# Design review: a helical minibinder against a putative Eubacteriales transcriptional regulator

The starting design is a 93-residue minibinder that lays three helices and their loops against a putative transcriptional regulatory protein from Eubacteriales, or possibly one domain of it.

Target: MFSEYQRVNGIFHGMYLLALKQEDLKMAHLLVDKQVELVKCFEMGKYYEAASRLELAKIEKEEDQVIALMKEMLAGVSLINSFYESPLYRHMEFKKPGEKFFEELRKNLLKCFRDEETYGFLKSRLEEIQ

Starting design: MSELEKIAKEIKKILNEAIEKGKDIEDIGILLLKMKDEYGDLAFNIFHILAIYGMKDPKTEEEKEKYKKKLKELVDEIIDMALKEALLKEAIN

Predicted structure:
């Protein structure tokens, strides 16, 4: 199941990268929407939905959207693998991570979100991110 | 060999050594997060693919050796997927 998800997501993401290089923003937005639809179809959760939208929002410097997406990802850290509770996956056995795993992920995300080169355009608004 | 392929090879070596020492999939995930500073986005992308997968805990010594083998195979497959995507991104630029 997840290998098919990764293959299809990879196709959409590859087409998205090509659309960006060609400066076709309409196609880039369509392909981001398709990646989000795929995440929803597999019930992967809000962390992955937000992660799928973040890069294009950053490229377009959509400050409100970037801040909202960052908040969704941080709120979704402890739920990154809660999709295991979905009926779609009741036939699978999963090892659930411990608290240290989520702590390291949250710390890493905050470090990434506070990178001046990448997100400096947000200026003092980064204080909204916890 | 490209720089990304060299990085992927080094990540694979580090993860395989950790698996031989008895580290499990959770430990591998944490190690990948810490490797982001040195090895960049490739390590972070490998982490995200790994976070989707899970394996049963071994219950016997035979299952422990089988688990190590399966974990190494999983890590190899995930690194190959992440590397393929990174090379595609590089080629498009």
């Amino acid at each position: 199941m997840f290998s098919e998800y990764q293959r299809v997501n990879g196709i959409f993401h590859g087409m998205y990268l090509l659309a960006l290089k060609q400066e076709d923003l309409k196609m880039a937005h369509l392909l981001v929407d398709k990646q989000v639809e795929l995440v929803k179809c597999f019930e992967m959760g809000k962390y992955y939905e937000a992660a799928s939208r973040l890069e294009l929002a950053k490229i377009e410097k959509e400050e409100d959207q970037v801040i909202a997406l960052m908040k969704e990802m941080l709120a979704g850290v402890s739920l990154i693998n809660s999709f295991y509770e979905s009926p779609l996956y009741r036939h699978m056995e999963f090892k659930k991570p411990g608290e240290k795993f989520f702590e390291e992920l949250r710390k890493n995300l905050l470090k990434c979100f506070r990178d001046e080169e990448t997100y400096g355009f947000l200026k003092s608004r980064l204080e909204e991110i916890q | 060999m490209s720089e990304l392929e060299k990085i992927a090879k080094e990540i694979k070596k580090i993860l395989n050594e950790a698996i031989e020492k008895g580290k499990d999939i959770e430990d591998i995930g944490i190690l990948l997060l810490k490797m982001k500073d040195e090895y960049g986005d490739l390590a972070f992308n490998i982490f995200h693919i790994l976070a989707i997968y899970g394996m049963k805990d071994p219950k016997t010594e035979e299952e422990k050796e089988k688990y190590k083998k399966k974990l190494k195979e999983l890590v190899d497959e995930i690194i190959d997927m992440a590397l393929k995507e990174a090379l595609l991104k590089e080629a498009i630029n």

Binder helix 2 runs along the target helix bearing Phe101, Leu105 and Asn108. Helix 3 meets target Phe2, Gln6, Met44, Tyr47 and Tyr48, while helix 4 reaches target His13, Leu17 and Lys21. The binder's loops form salt bridges with target Glu93 and Lys95.

All structures and effects here come from comparing computed models, and none is measured. Each mutant is built on the running best and compared with it.

## Gly29→Lys and Ile30→Val

In binder helix 2, Gly29 grazes target Phe101, and Ile30 lies against target Lys100, Phe101 and Glu104. The pair of edits is predicted to weaken binding. Both new residues touch Phe101, but Val30 reaches neither of the others, and binder Glu26 shifts from its usual partners to target Lys95. Either edit could be responsible.

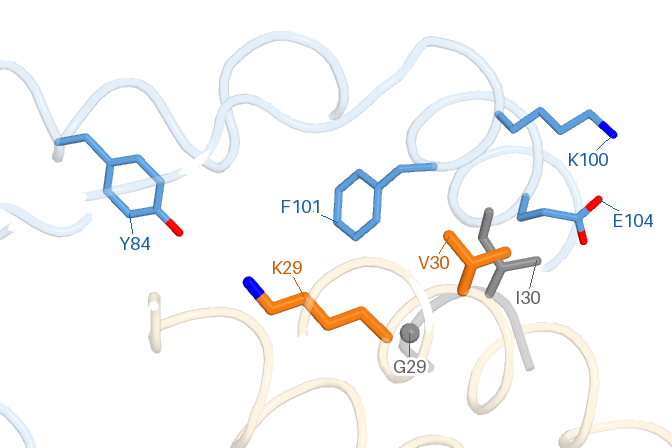
Gly29→Lys and Ile30→Val near target Lys100, Phe101 and Glu104, with old side chains gray, new ones orange and target residues blue. Dashes in these pictures mark polar contacts in a single prediction; the text goes by what most predictions agree on, which may be fewer bonds.

## Glu26→Lys

Glu26, in helix 2, rests on target Pro97 and Phe101 and hydrogen-bonds to the Gly98 backbone. Reversing its charge brings a large predicted loss. The mutant cannot be placed reliably, but lysine could not accept a backbone hydrogen bond as glutamate can, and nearby target lysines may repel it.

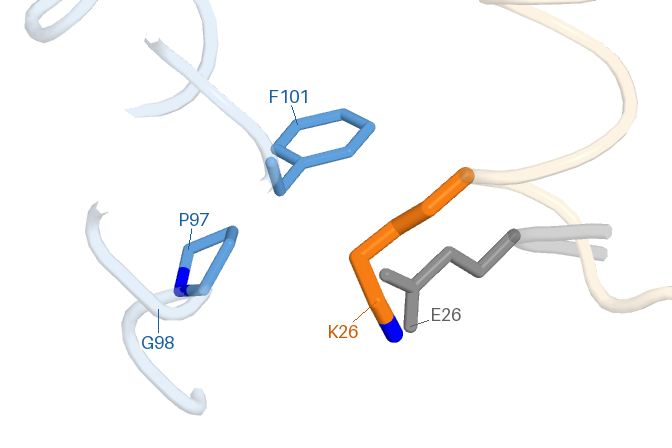
Glu26→Lys with target Pro97, Gly98 and Phe101.

## Phe44→Val and Lys89→Phe

Phe44, in helix 3, brushes target Asn108 and Leu109. Lys89, in helix 4, lies on target Leu17 and pairs with Glu55. Together the edits are predicted to be deleterious, and the pose becomes uncertain. Phenylalanine cannot keep the salt bridge, though shrinking residue 44 may also matter.

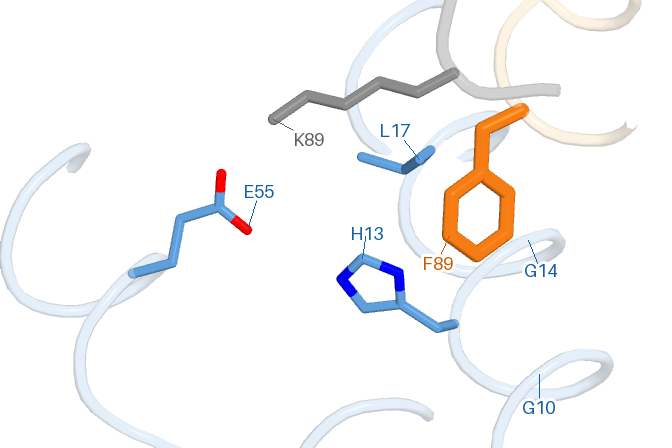
Lys89→Phe with target His13, Leu17 and Glu55.

## Leu33→Val and Met55→Thr

Leu33, in helix 2, sits against target Glu104, Leu105 and Asn108, with a backbone hydrogen bond to the last. Loop residue Met55 only skims target Lys95. This mutant is predicted to weaken binding and has no dependable pose. Valine may be too short, but its effect cannot be separated from threonine's.

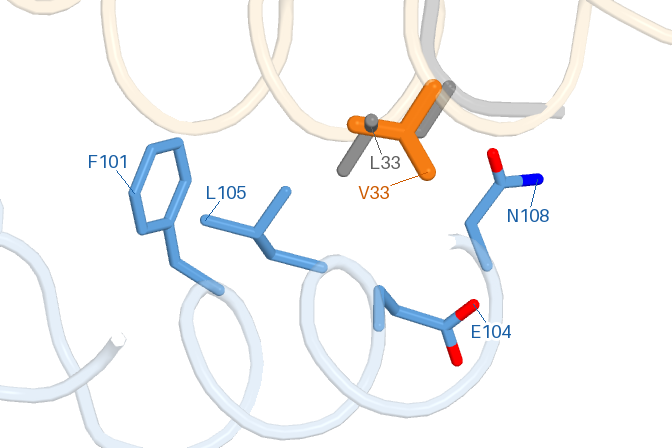
Leu33→Val with target Glu104, Leu105 and Asn108.

## Ile30→Asp

Ile30 covers target Phe101 and touches Lys100 and Glu104. Aspartate is predicted to be strongly deleterious. No clear binding mode emerges, plausibly because a charge now faces an aromatic ring and the like-charged Glu104.

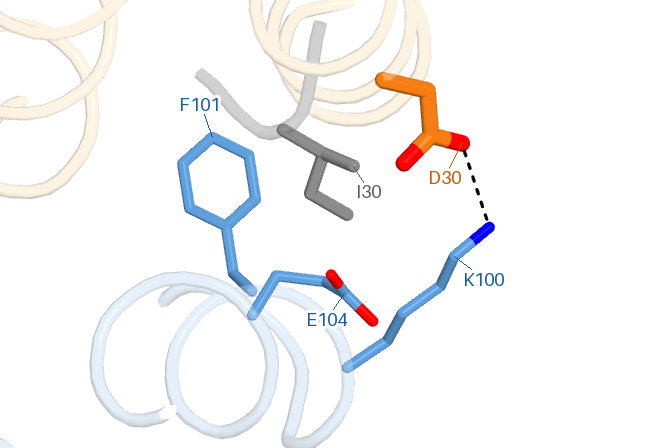
Ile30→Asp with target Lys100, Phe101 and Glu104.

## Lys56→Arg and Ile92→Thr

Loop residue Lys56 forms a salt bridge with target Glu93. Ile92, ending helix 4, touches target Leu17 and Lys21. The combination is predicted to be neutral, so the starting design remains the running best. Arginine keeps the bridge. Threonine loses Leu17, but binder Leu88 picks it up, which may compensate.

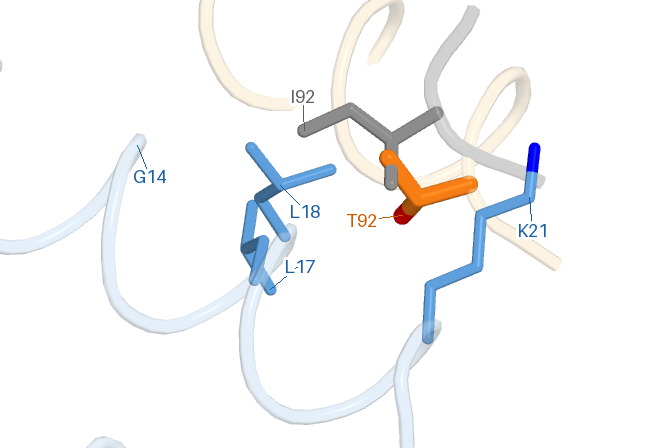
Ile92→Thr with target Leu17, Leu18 and Lys21.

## Leu33→Tyr

Leu33 nestles among target Glu104, Leu105 and Asn108. With tyrosine, the predicted loss is large. The pose is unresolved, though a rigid ring may be too bulky to fit between the two helices.

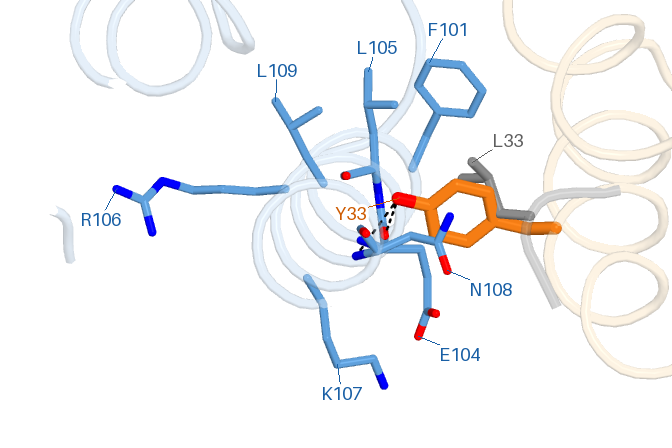
Leu33→Tyr with target Glu104, Leu105 and Asn108.

## Ile52→Leu

Ile52, in helix 3, fills a hydrophobic patch formed by target Phe2, Met44 and Tyr48. Leucine is predicted to strengthen binding, and this mutant becomes the running best. It keeps the same partners, while binder Leu33 loses its hydrogen bond and Lys36 leaves target Cys112. These contacts do not explain the gain; branching farther from the backbone may suit the patch or the helix better.

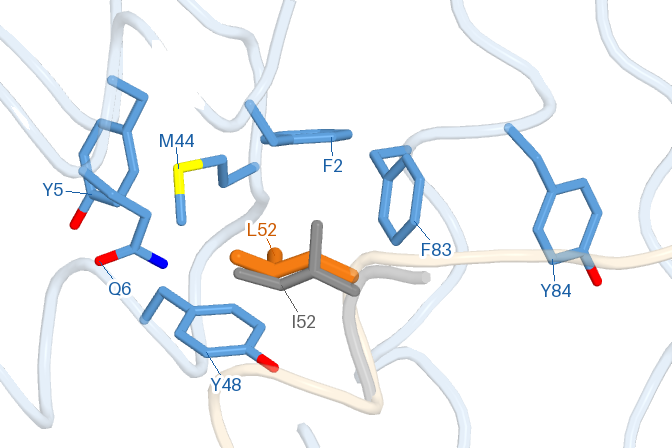
Ile52→Leu with target Phe2, Met44 and Tyr48.

## Leu33→Phe and Phe44→Ala

Leu33 still contacts target Glu104, Leu105 and Asn108, with binder Phe44 at the fringe of Asn108 and Leu109. Changing both is predicted to weaken binding greatly and leaves the placement in doubt. The result resembles that of tyrosine at 33, although removing the Phe44 ring could contribute.

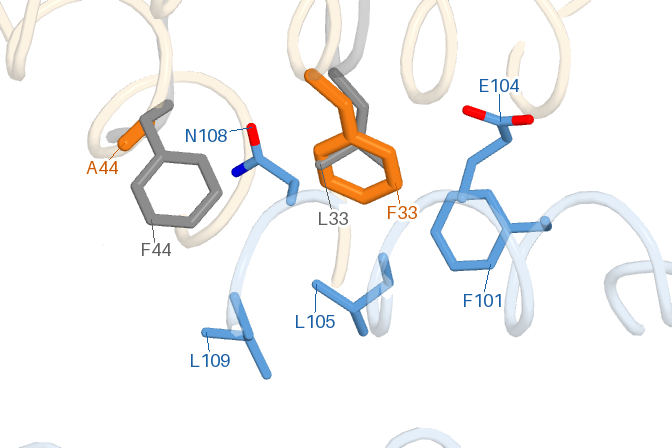
Leu33→Phe and Phe44→Ala with target Leu105, Asn108 and Leu109.

## Ile30→Phe and Lys89→Glu

In the running best, Ile30 touches target Lys100 and Phe101, and Lys89 bridges to target Glu55. The mutant shows a large predicted loss. Phe30 keeps its partners and adds target Glu104, while Glu89 stays on target Leu17 but puts a negative charge beside Glu55. Repulsion is a likely cause, though neither edit is tested alone.

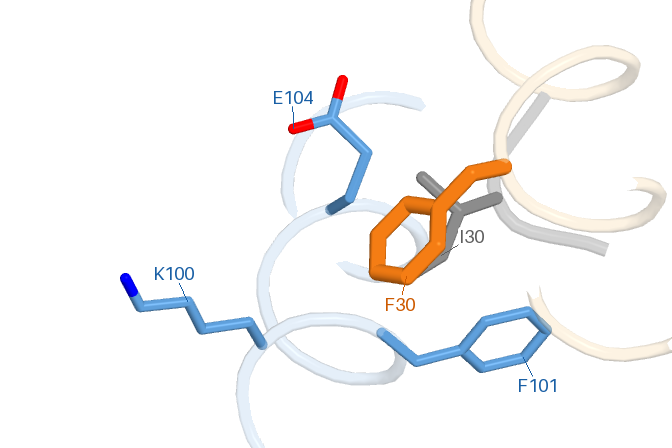
Ile30→Phe with target Lys100, Phe101 and Glu104.

## Ala51→Val and Leu52→Tyr

In helix 3, Ala51 lightly touches target Tyr48, Ile80, Asn81 and Phe83, and Leu52 occupies the Phe2 patch. Enlarging both is predicted to be highly deleterious. Val51 meets Tyr48, and Tyr52 spreads onto target Tyr5, Gln6 and Phe83. The wider contact may reflect crowding, since together the larger residues could overfill the site.

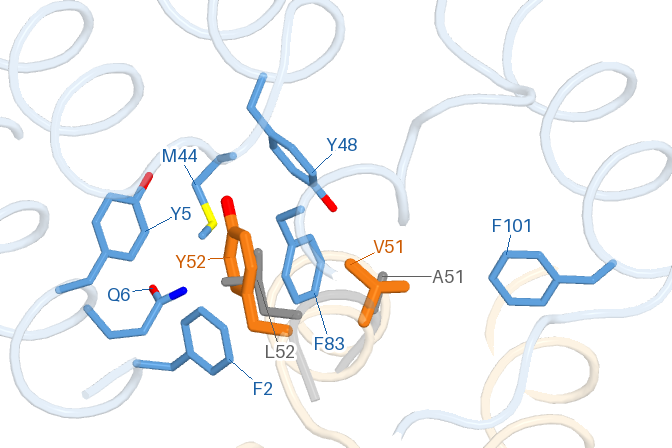
Ala51→Val and Leu52→Tyr with target Phe2, Tyr5, Met44, Tyr48 and Phe83.

## Glu26→Leu

Glu26 combines packing on target Pro97 and Phe101 with its bond to the Gly98 backbone. Leucine gives a predicted loss. It keeps the packing and adds target Lys95, but cannot hydrogen-bond. Taken with the lysine mutant, this suggests that the position needs an acceptor.

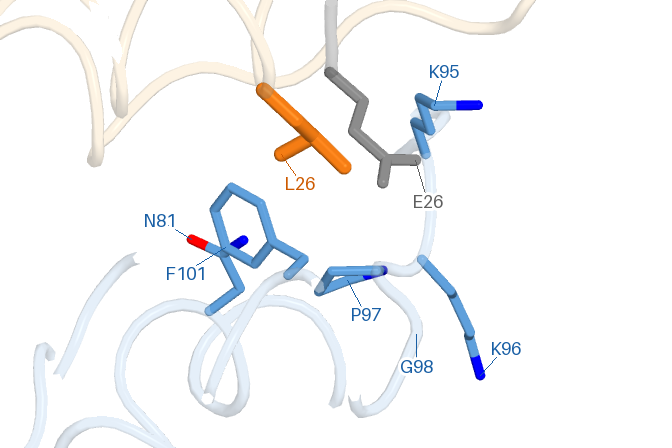
Glu26→Leu with target Lys95, Pro97, Gly98 and Phe101.

## Ile49→Met

Ile49, in helix 3, leans on target Gln6. Methionine is predicted to be beneficial and is carried into the running best. It also contacts Gln6, and binder Ile92 now reaches target Leu18. The contacts offer little explanation, though a flexible, unbranched chain may settle more easily against the glutamine.

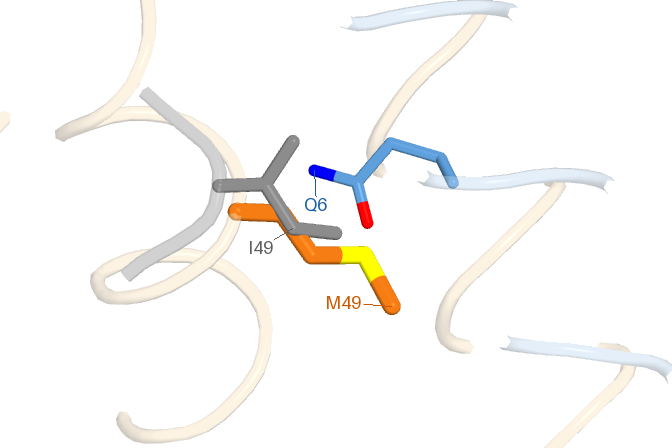
Ile49→Met with target Gln6.

## Leu33→Ile

Leu33 touches target Glu104, Leu105 and Asn108, and again shows its backbone hydrogen bond to Asn108. Its isomer is predicted to weaken binding. Ile33 keeps the packing without the bond, but that bond also vanishes in the Ile52→Leu mutant. Shape is the likelier reason: isoleucine, like valine, branches next to the backbone.

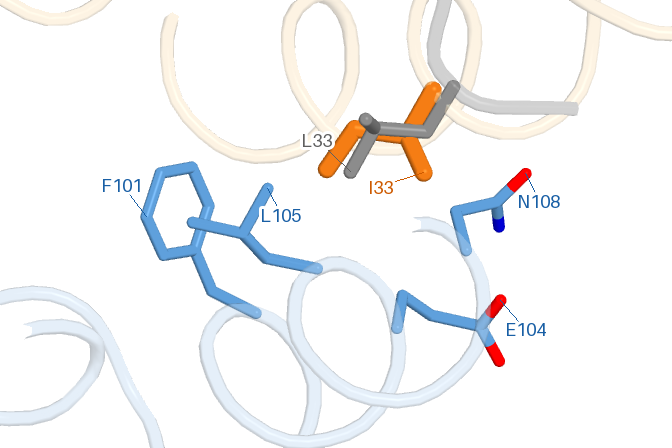
Leu33→Ile with target Glu104, Leu105 and Asn108.

## Ile7→Lys and Ile92→Leu

Ile7, in helix 1, has no lasting target contact. Ile92 touches target Leu17, Leu18 and Lys21, with a backbone hydrogen bond to the last. The pair yields a predicted gain, and both edits join the running best. Leu92 keeps the two leucines and the bond, though not the Lys21 packing, and binder Leu88 closes onto Leu17. A better hydrophobic fit is plausible, but Lys7, still away from the target, could act through the binder's fold.

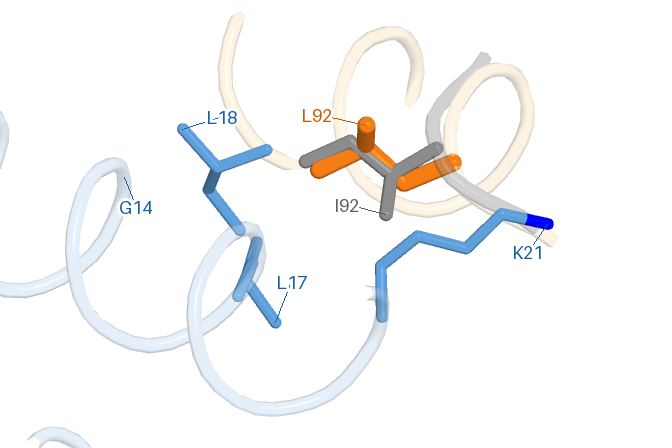
Ile92→Leu with target Leu17, Leu18 and Lys21.

## Met49→Phe

Met49 lies against target Gln6 and now also shows a backbone hydrogen bond to it. Phenylalanine is predicted to be deleterious. The ring still touches Gln6 but the bond disappears, consistent with a site that prefers a slender chain to a bulky or branched one.

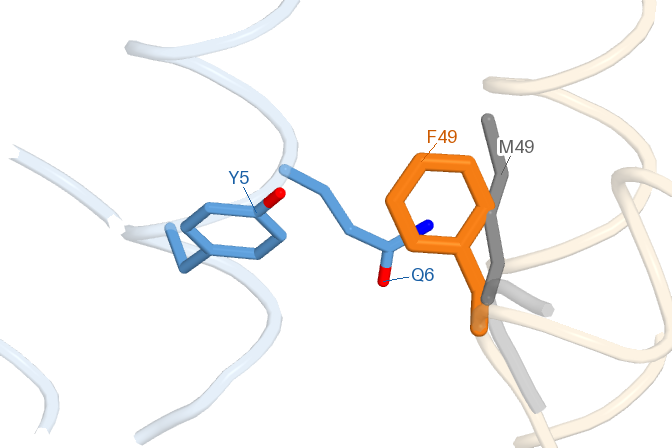
Met49→Phe with target Tyr5 and Gln6.

## Tyr53→Lys

Tyr53, in the loop after helix 3, rests on target Phe2 and hydrogen-bonds to the Ser3 backbone. Lysine is predicted to weaken binding sharply. It hydrogen-bonds to target Ser3 and Gln6 but gives up Phe2, suggesting that polar contacts cannot replace the aromatic packing.

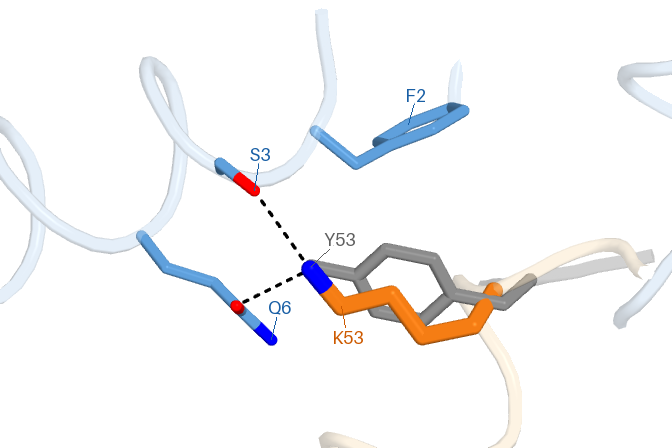
Tyr53→Lys with target Phe2, Ser3 and Gln6.

## Tyr53→Ser

The same Tyr53, with its contacts to target Phe2 and Ser3, is cut back to serine. The result is a predicted loss, smaller than with lysine. Ser53 only grazes target Phe2 and Tyr84. Both mutants lose the ring, and lysine may pay extra for bringing a charge near this hydrophobic patch.

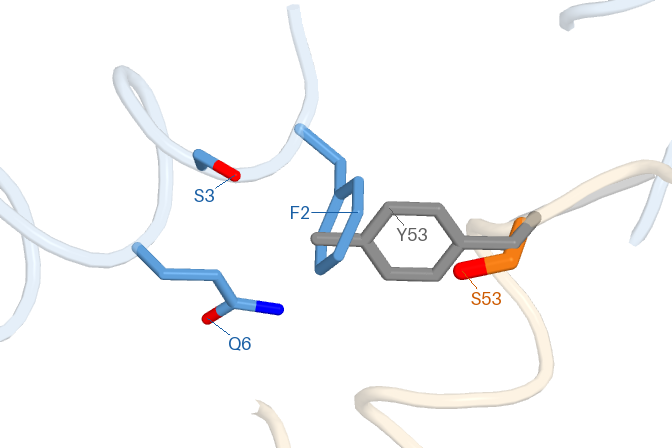
Tyr53→Ser with target Phe2, Ser3 and Gln6.

## The final design

The overall best carries Ile7→Lys, Ile49→Met, Ile52→Leu and Ile92→Leu. It is predicted to bind far more strongly than the starting design, and its interface is modelled with confidence.

Final design: MSELEKKAKEIKKILNEAIEKGKDIEDIGILLLKMKDEYGDLAFNIFHMLALYGMKDPKTEEEKEKYKKKLKELVDEIIDMALKEALLKEALN

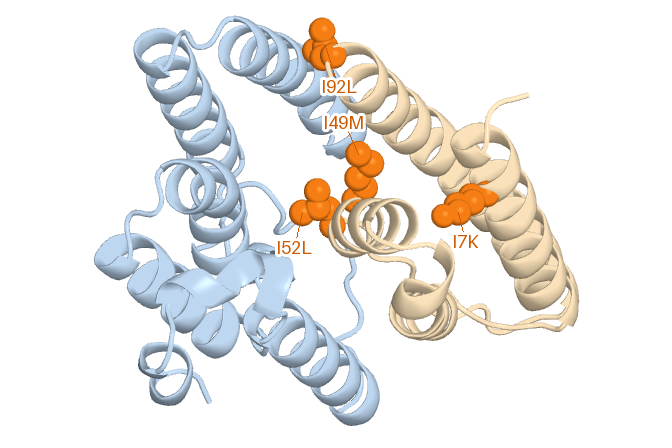
The whole final complex, with the target pale blue, the binder pale orange and side chains that differ from the start as orange spheres.

## What this target wants

The predictions favor well-shaped hydrophobic side chains over added bulk. On binder helix 2, that means isoleucine at 30 over target Phe101 and leucine at 33 against target Leu105. Around helix 3, they favor methionine at 49 beside target Gln6, leucine at 52 in the patch of target Phe2, Met44 and Tyr48, and tyrosine at 53 on Phe2. Leucine at 92 appears to suit target Leu17 and Leu18, though it is only tested alongside Lys7.

Among polar contacts, the models favor glutamate at binder position 26 for the target Gly98 backbone. Paired edits also suggest keeping Lys89 opposite target Glu55, and that either lysine or arginine at 56 serves target Glu93.

The predictions argue against lysine at 26 or 53, aspartate at 30, rings at 33 or 49, branching next to the backbone at 33, and enlarging 51 and 52 together. Touching more of the target does not by itself improve predicted binding.